Antibody variants against a head decoration protein

The target is a head decoration protein of bacterial origin. Its binding site combines strands that expose small hydrophobic side chains with loops that carry several acidic ones.

Target sequence: MTEKYPKEAHYIPHQLRAGDFPVVTESVIFGANQVLQAGAVVGVNAEGHYVLSVAAAEDTSKNPVAICYHDIVTDDSPAHGVVQLTGEVLGEQLQLGEGHTVSSVKAALRPLSIFVR

Starting antibody Fv: VH: QVQLQQSGPRLVRPSQTLSLTCAISGDSIKNKIQIWSWIRQSPSRGLEWLGRTIVYRYVKNDYAVSVKSRITVNPDTSRNQFTLQLNSVTPEDTALYYCARSPIRSSNLLALYFDYWGQGTLVTVSS VL: QSALTQPASVSGSPGQSITISCTGTSSDVGKLKYVNWYQQHPDKAPKVLLYEVSKRPSGVSSRFSGSKSGNTASLTISGLQAEDQADYHCSSATSKGLVVFGGGTKLTVL

Predicted complex (target, then binder):
Amino acid sequence: MTEKYPKEAHYIPHQLRAGDFPVVTESVIFGANQVLQAGAVVGVNAEGHYVLSVAAAEDTSKNPVAICYHDIVTDDSPAHGVVQLTGEVLGEQLQLGEGHTVSSVKAALRPLSIFVR
Amino acid sequence: QVQLQQSGPRLVRPSQTLSLTCAISGDSIKNKIQIWSWIRQSPSRGLEWLGRTIVYRYVKNDYAVSVKSRITVNPDTSRNQFTLQLNSVTPEDTALYYCARSPIRSSNLLALYFDYWGQGTLVTVSS
Amino acid sequence: QSALTQPASVSGSPGQSITISCTGTSSDVGKLKYVNWYQQHPDKAPKVLLYEVSKRPSGVSSRFSGSKSGNTASLTISGLQAEDQADYHCSSATSKGLVVFGGGTKLTVL
């Protein structure tokens, strides 16, 4: 057995290290009249469009489901953009809608494989 | 402790350009998205929203229809401030001018309100 | 002429409740989905009292409340005090997100 055995070298799988979860992204439609930065916590409204999640919203957009992957400002019409579906995000970098906190979105996003640090 | 400090001339001649500056402290025009507006007030028209700049890495300006052809709002991220330019002024542009901030907690442009206001600058347009 | 109509003035005595209305008069702002209220004392900048119809920022007295019915929003001030004497402004937005203010209401406390 040589000292080049994989468990002693760079071949330790990345997934065995704490803190590195793969990022998955998806192209989606953002709702109209949105002002979103990268890190915005979004939900899906009744039209199927992604908007900033606000806890008191009357539709399913109250439920955090993804992280906005880039800055986007929409006018009076929806626009295409990208969300992050999985991975680790920094809580201090999040844009939170009214009624959400880092703690509440951390709990809501964990089952979706989005881990707020 | 967000504070908005206004500066600029108090007298402007008809046909000239009105220019005002709003300096921001306790917040940043570039580090997170906030929405920065100019609003004026006169006895004849009350409060009148003029326009806004939405700034982070993406700049979007929206202007009131009544001034759209004459107005420019410019962010200056290096100085943490934003400016109003209103071209071709007339005596009807005499007003008390405010800058103001809207938080993006709802992220909905239809729901915006103004949580911090500058001290106001009375601008007189006359010969 | 404003898309939001407010009474020009309202008066009340200390201890009374008074209501200031804000009515949408155009199709573009008529539903008043989001209405904000500002208080303005003489020589001061406006201060937000209520946002999104009835939400009260930290530091604003519970004597101020808001409601909406149809195309009319209302600001109610209970337990009227001398310091409530001020101008009150409502605001909302067009469907394109352009902000509109009402004409303002001067409240006199007798």

All structures and effects on binding here are computed estimates, and none has been tested by experiment. Numbering runs sequentially along each chain. Antibody residues are marked heavy or light, and unmarked residues belong to the target.

1. What follows from changing heavy arginine 57 to serine, at a CDR-H2 position that only grazes Asp71? The design is predicted to bind far better, and the edit is kept. The serine rests against Asp71 and hydrogen-bonds to it, including through the backbone, while heavy Tyr56 gains contact with Val73. A short polar group probably fits this aspartate better than a long one, despite arginine's complementary charge.

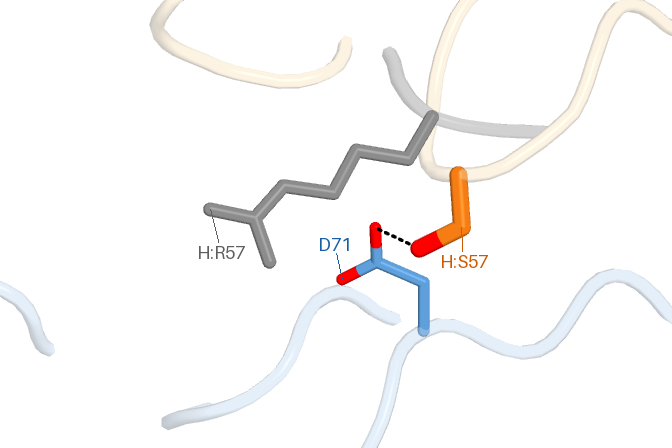
Heavy arginine 57 (gray) to serine (orange) is shown with target Asp71 (blue). Only one of the repeated predictions is pictured each time, with dashes for its possible hydrogen bonds; the description keeps to bonds found in a majority of the models.

2. Heavy Ile33 touches Val35 and Gln37, heavy Ile104 touches Val35, and heavy Ser106 skims Leu52 and Val54. How does the best design so far respond to heavy isoleucine 33 to valine, heavy isoleucine 104 to leucine and heavy serine 106 to arginine? The combination is predicted to be very harmful and is dropped. No reliable pose emerges, so contacts cannot show which edit is responsible.

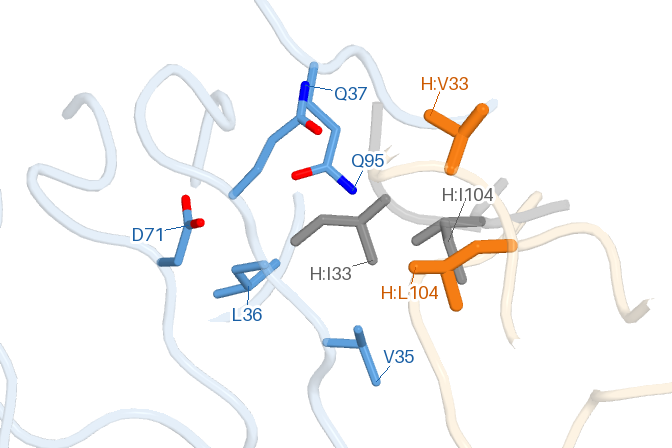
Heavy isoleucine 33 to valine and heavy isoleucine 104 to leucine appear with Val35, Gln37 and Gln95.

3. What about heavy isoleucine 54 to phenylalanine, where CDR-H2 lies against Val35 and Val73? This is a much poorer predicted binder, so isoleucine stays. The antibody's placement becomes uncertain, perhaps because the ring is too large for the space beside the valines.

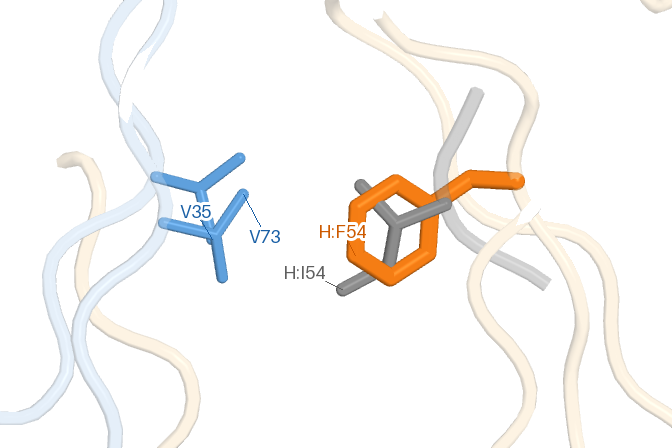
Heavy isoleucine 54 to phenylalanine is shown with Val35 and Val73.

4. In CDR-H3, heavy Arg105, heavy Ser107 and heavy Leu109 form backbone-to-backbone hydrogen bonds with Glu98, Val35 and Asn33, respectively. What comes of heavy arginine 105 to tyrosine, heavy serine 107 to glycine and heavy leucine 109 to arginine? Together they are predicted to be severely damaging and are discarded. The modeled complex is unreliable. Side chains may shape this loop for backbone pairing, but the individual effects cannot be separated.

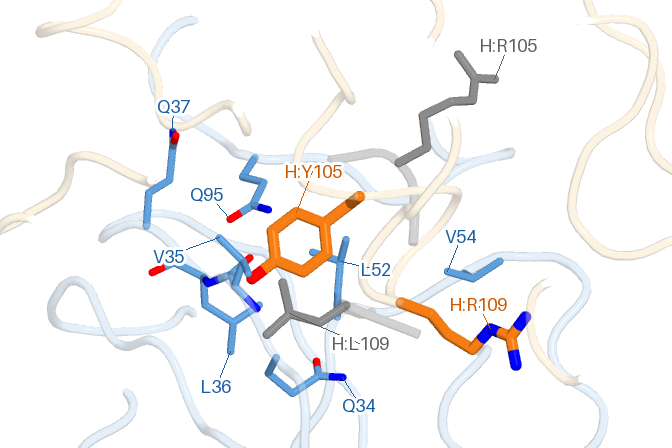
Heavy arginine 105 to tyrosine and heavy leucine 109 to arginine are laid onto the earlier pose, with Val35, Leu52 and Gln95.

5. Heavy Lys60 leans on Val73, while heavy Ser107 touches Leu52 and bonds to Val35. How do heavy lysine 60 to methionine and heavy serine 107 to leucine fare? The design is predicted to bind far worse and is set aside. It has no dependable pose. Crowding near Leu52 or losing a positive charge near the acidic loops could each contribute.

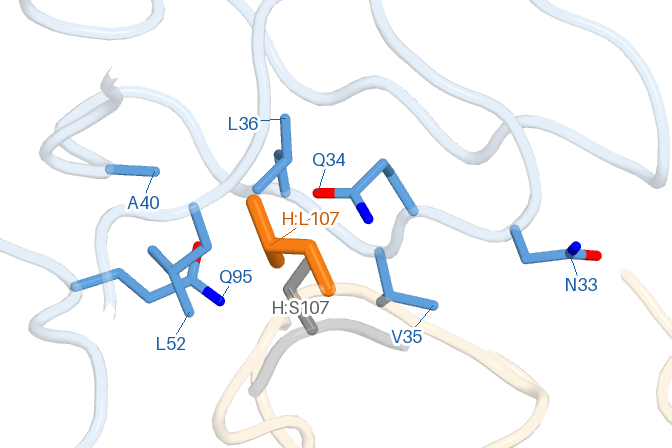
Heavy serine 107 to leucine is laid onto the earlier pose, with Val35 and Leu52.

6. Heavy Tyr56 covers Asp71, Ile72 and Val73, whereas heavy Ser106 hardly reaches Leu52 and Val54. What happens with heavy tyrosine 56 to lysine and heavy serine 106 to phenylalanine? The pair is predicted to be very harmful, and neither edit is kept. The lysine retains only Asp71, and the phenylalanine meets Val54 and Glu98. Heavy Ile33 loses its packing on Val35 and Gln37, and light Tyr51 its hydrogen bond to Glu98, which may outweigh a new salt bridge from heavy Lys32 to Asp71.

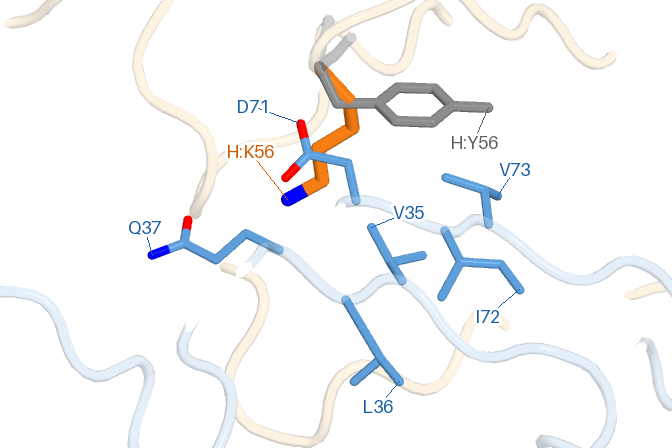
Heavy tyrosine 56 to lysine appears with Asp71, Ile72 and Val73.

7. Heavy Ser107 sits against Leu52 and bonds to Val35, and light Glu52 lies near the similarly charged Glu98. What is the effect of heavy serine 107 to glycine with light glutamate 52 to tyrosine? The result is a better predicted binder, and both edits carry forward. Glycine keeps the backbone bond but leaves Leu52, tyrosine just brushes Glu98, and heavy Ile104 gains packing and a hydrogen bond with Gln95. Less repulsion, a less crowded loop, or both could explain the gain.

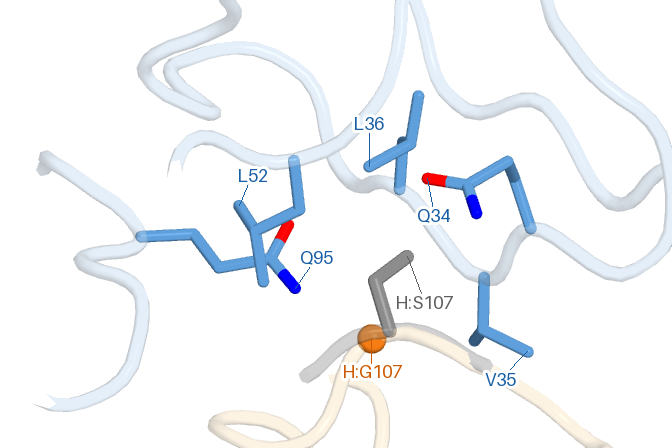
Heavy serine 107 to glycine is shown with Val35, Leu52 and Gln95.

8. Heavy Lys60 now touches Val73 and forms a salt bridge with Asp75. Does heavy lysine 60 to arginine matter? The edit is predicted to be harmless but no real gain, so lysine stays. Arginine keeps the Val73 contact without the salt bridge, suggesting that the bridge adds little here.

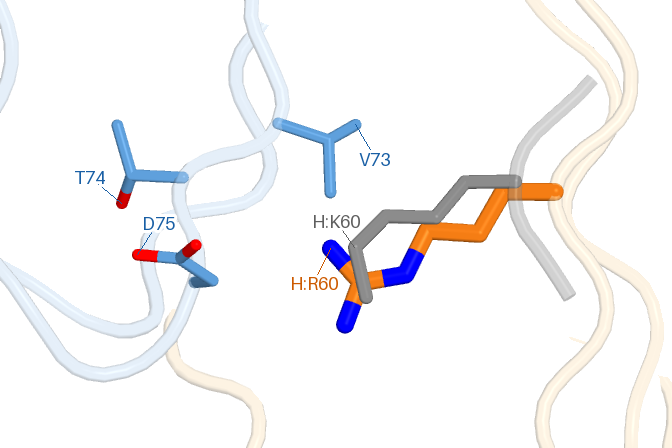
Heavy lysine 60 to arginine appears with Val73, Thr74 and Asp75.

9. Heavy Ile35 contacts Val35, heavy Arg105 skirts the loop around Glu98, and light Tyr51, in the framework, hydrogen-bonds to Glu98. What do heavy isoleucine 35 to tryptophan, heavy arginine 105 to valine and light tyrosine 51 to lysine do? They give a far poorer predicted binder and are dropped. Excess bulk at Val35 or disrupted bonding to Glu98 is plausible, but the pose is too uncertain to tell.

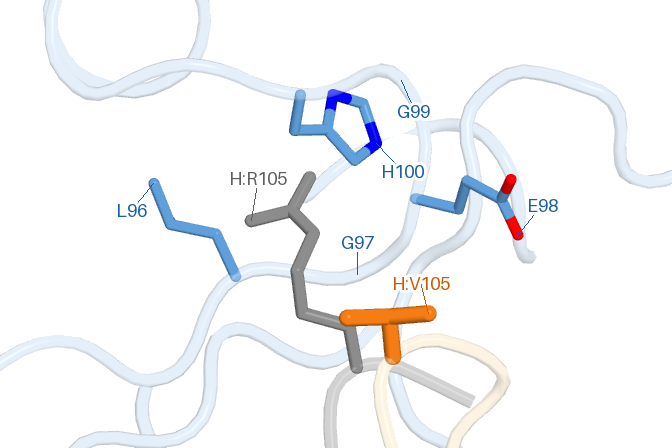
Heavy arginine 105 to valine is shown with the target stretch from Leu96 to His100.

10. Heavy Ile33 rests on Gln37, heavy Arg105 skirts the Glu98 loop, and heavy Asn108 grazes Asn33 and Gln34. How does a design with heavy isoleucine 33 to leucine, heavy arginine 105 to tyrosine and heavy asparagine 108 to aspartate compare? It is predicted to bind much worse and is not kept. The tyrosine pairs its backbone with that of Glu98, while the leucine and aspartate make only faint contact. The cost may lie elsewhere, as heavy Ile104 loses Gln95 and light Tyr51 loses its bond to Glu98.

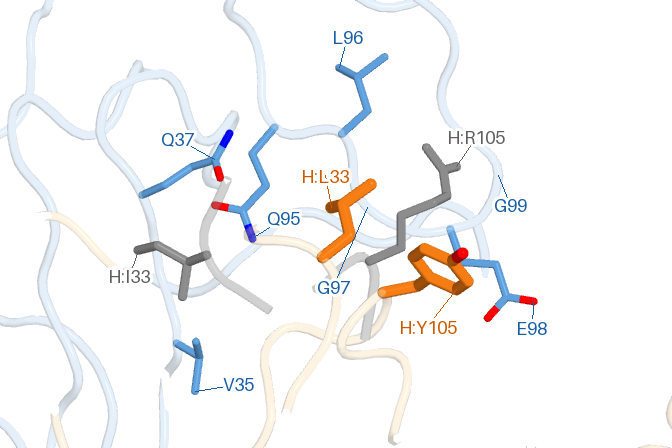
Heavy arginine 105 to tyrosine and heavy isoleucine 33 to leucine appear with Gln37, Gln95 and Glu98.

11. What if the ring against Asp71, Ile72 and Val73 grows, through heavy tyrosine 56 to tryptophan? This edit is predicted to be harmful and is left out. Tryptophan gives up Ile72 and spreads onto Val35, Leu36 and Gln37. It seems to displace its neighbors, since heavy Ile54 loses Val35 and heavy Ser57 loses a hydrogen bond to Asp71.

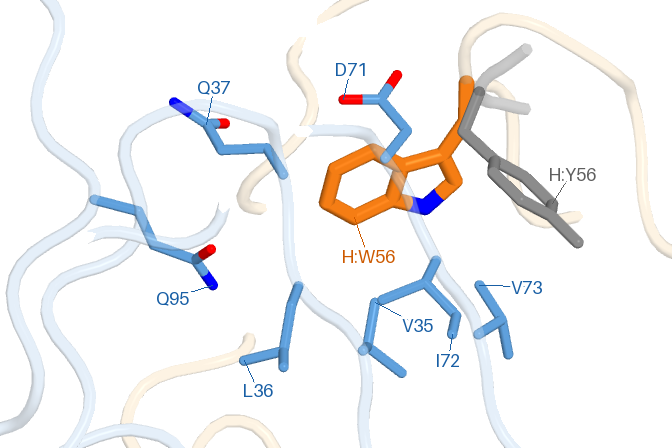
Heavy tyrosine 56 to tryptophan is shown with Val35, Gln37, Asp71 and Val73.

12. Starting from the same contacts, what does heavy tyrosine 56 to leucine do? It is predicted to be advantageous and joins the best design so far. Leucine touches only Asp71, but heavy Lys32 now meets Gln37 and forms a salt bridge with Asp71, and heavy Tyr58 also reaches that aspartate. The smaller side chain may let these neighbors settle in, offsetting contacts lost by heavy Ile33 and heavy Ile104.

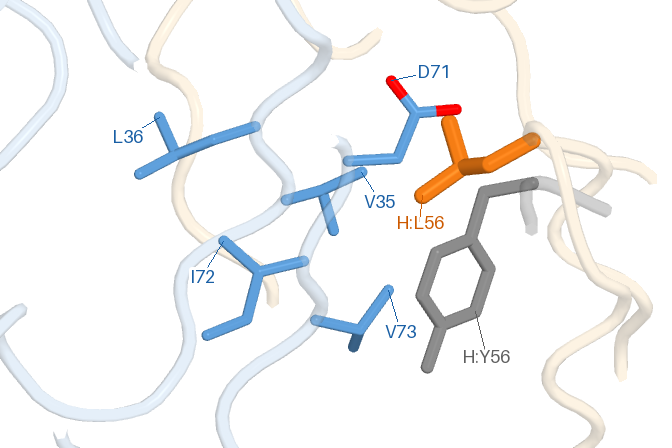
Heavy tyrosine 56 to leucine appears with Asp71, Ile72 and Val73.

13. Heavy Ile104 lies against Val35, heavy Gly107 bonds to that valine's backbone, and light Ser95 bonds to Asn33. What results from heavy isoleucine 104 to leucine, heavy glycine 107 to arginine and light serine 95 to asparagine? The design is a poorer predicted binder and is discarded. Leucine and asparagine preserve the old contacts, while arginine trades the Val35 bond for contact with Val54. That trade may be the cause, though it is not tested alone.

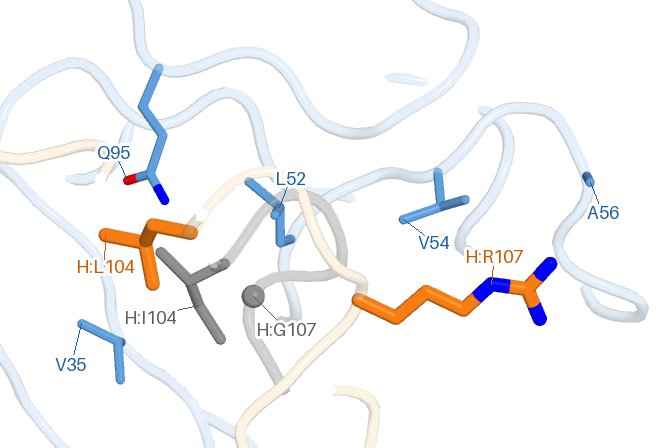
Heavy glycine 107 to arginine and heavy isoleucine 104 to leucine are shown with Val35, Leu52 and Val54.

14. Heavy Ile33 now scarcely reaches Gln95, heavy Lys60 engages Val73 and Asp75, and light Tyr52 brushes Glu98. What about heavy isoleucine 33 to tyrosine, heavy lysine 60 to arginine and light tyrosine 52 to glutamate? The set is predicted to be helpful, and all three carry forward. Heavy Tyr33 lies on Gln95 and hydrogen-bonds to the backbone of Leu94 and Leu96. Arginine keeps lysine's contacts, and glutamate again puts negative charge near Glu98. The new hydrogen bonds may outweigh that repulsion, although their contribution is not isolated.

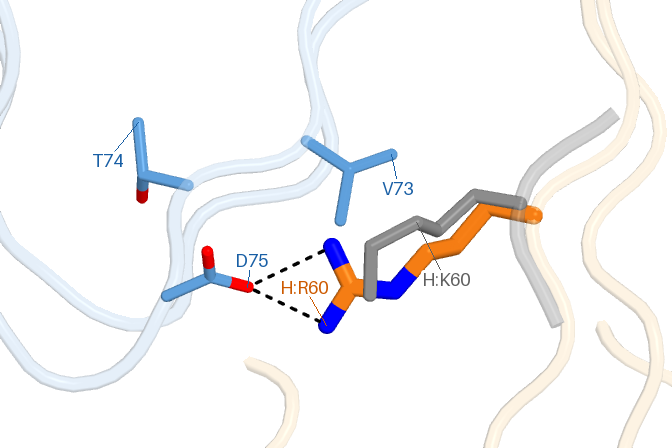
Heavy lysine 60 to arginine is shown with Val73, Thr74 and Asp75.

15. How does heavy asparagine 108 to proline fare, at a position only lightly touching Asn33 and Gln34? It is predicted to be highly damaging, so asparagine stays. Proline settles against Asn33, and the contacts do not explain the loss. Its rigid ring may strain the loop between heavy Gly107 and heavy Leu109, which both bond to the target's backbone.

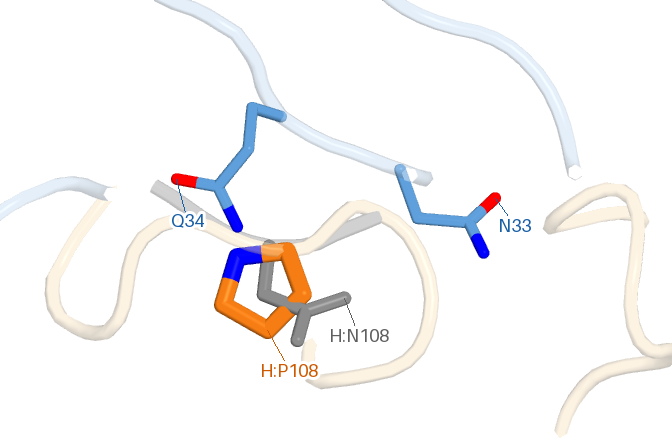
Heavy asparagine 108 to proline appears with Asn33 and Gln34.

16. Heavy Leu56 touches Asp71. What does heavy leucine 56 to tyrosine do in the present setting? The design is predicted to bind worse, and leucine is retained. The ring adds Val35, Leu36, Gln37 and Val73, and heavy Ile35 gains Val35 as heavy Ile54 loses it. As with tryptophan, the larger side chain appears to compete with a neighbor.

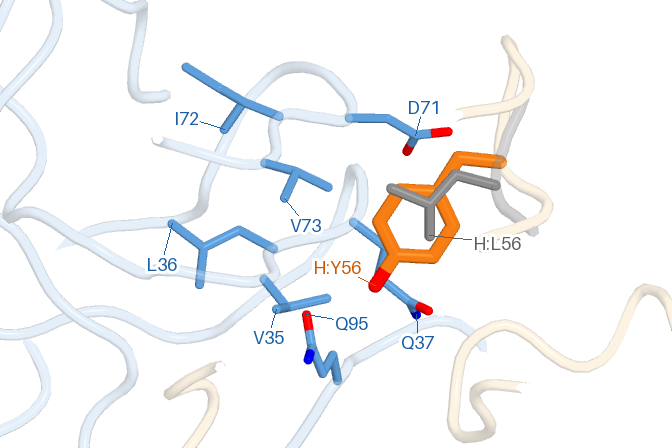
Heavy leucine 56 to tyrosine is shown with Val35, Gln37, Asp71 and Val73.

Design 14 is the best overall and a far better predicted binder than the start. It carries heavy Tyr33, heavy Leu56, heavy Ser57, heavy Arg60 and heavy Gly107, with the original light chain.

Final sequence: VH: QVQLQQSGPRLVRPSQTLSLTCAISGDSIKNKYQIWSWIRQSPSRGLEWLGRTIVLSYVRNDYAVSVKSRITVNPDTSRNQFTLQLNSVTPEDTALYYCARSPIRSGNLLALYFDYWGQGTLVTVSS VL: QSALTQPASVSGSPGQSITISCTGTSSDVGKLKYVNWYQQHPDKAPKVLLYEVSKRPSGVSSRFSGSKSGNTASLTISGLQAEDQADYHCSSATSKGLVVFGGGTKLTVL

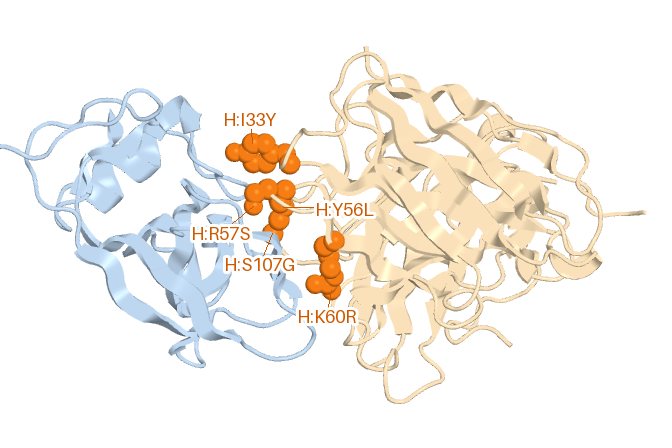
The final complex shows the target in pale blue and the antibody in pale orange, with side chains that differ from the start as orange spheres.

Around Asp71 and the valines, the predictions favor compact side chains: a small hydrogen-bonding serine at heavy 57, leucine at heavy 56, and isoleucine at heavy 54 against Val35 and Val73. They also favor a CDR-H3 whose backbone pairs with Asn33, Val35 and Glu98, here through heavy Leu109, heavy Gly107 and heavy Arg105, and a tyrosine at heavy 33 that reaches the Leu94 to Leu96 backbone. Support for that glycine and tyrosine comes only from combined edits.

In the best model, heavy Lys32, heavy Arg60, light Lys96 and light Lys55 meet Asp71, Asp75, Asp76 and Glu98, respectively, and lysine appears to serve about as well at heavy 60. The predictions argue against arginine at heavy 57, aromatic rings at heavy 54 or 56, proline at heavy 108 and, less certainly, bulk at heavy 107. They favor side chains that leave room for their neighbors over those that simply touch more of the target.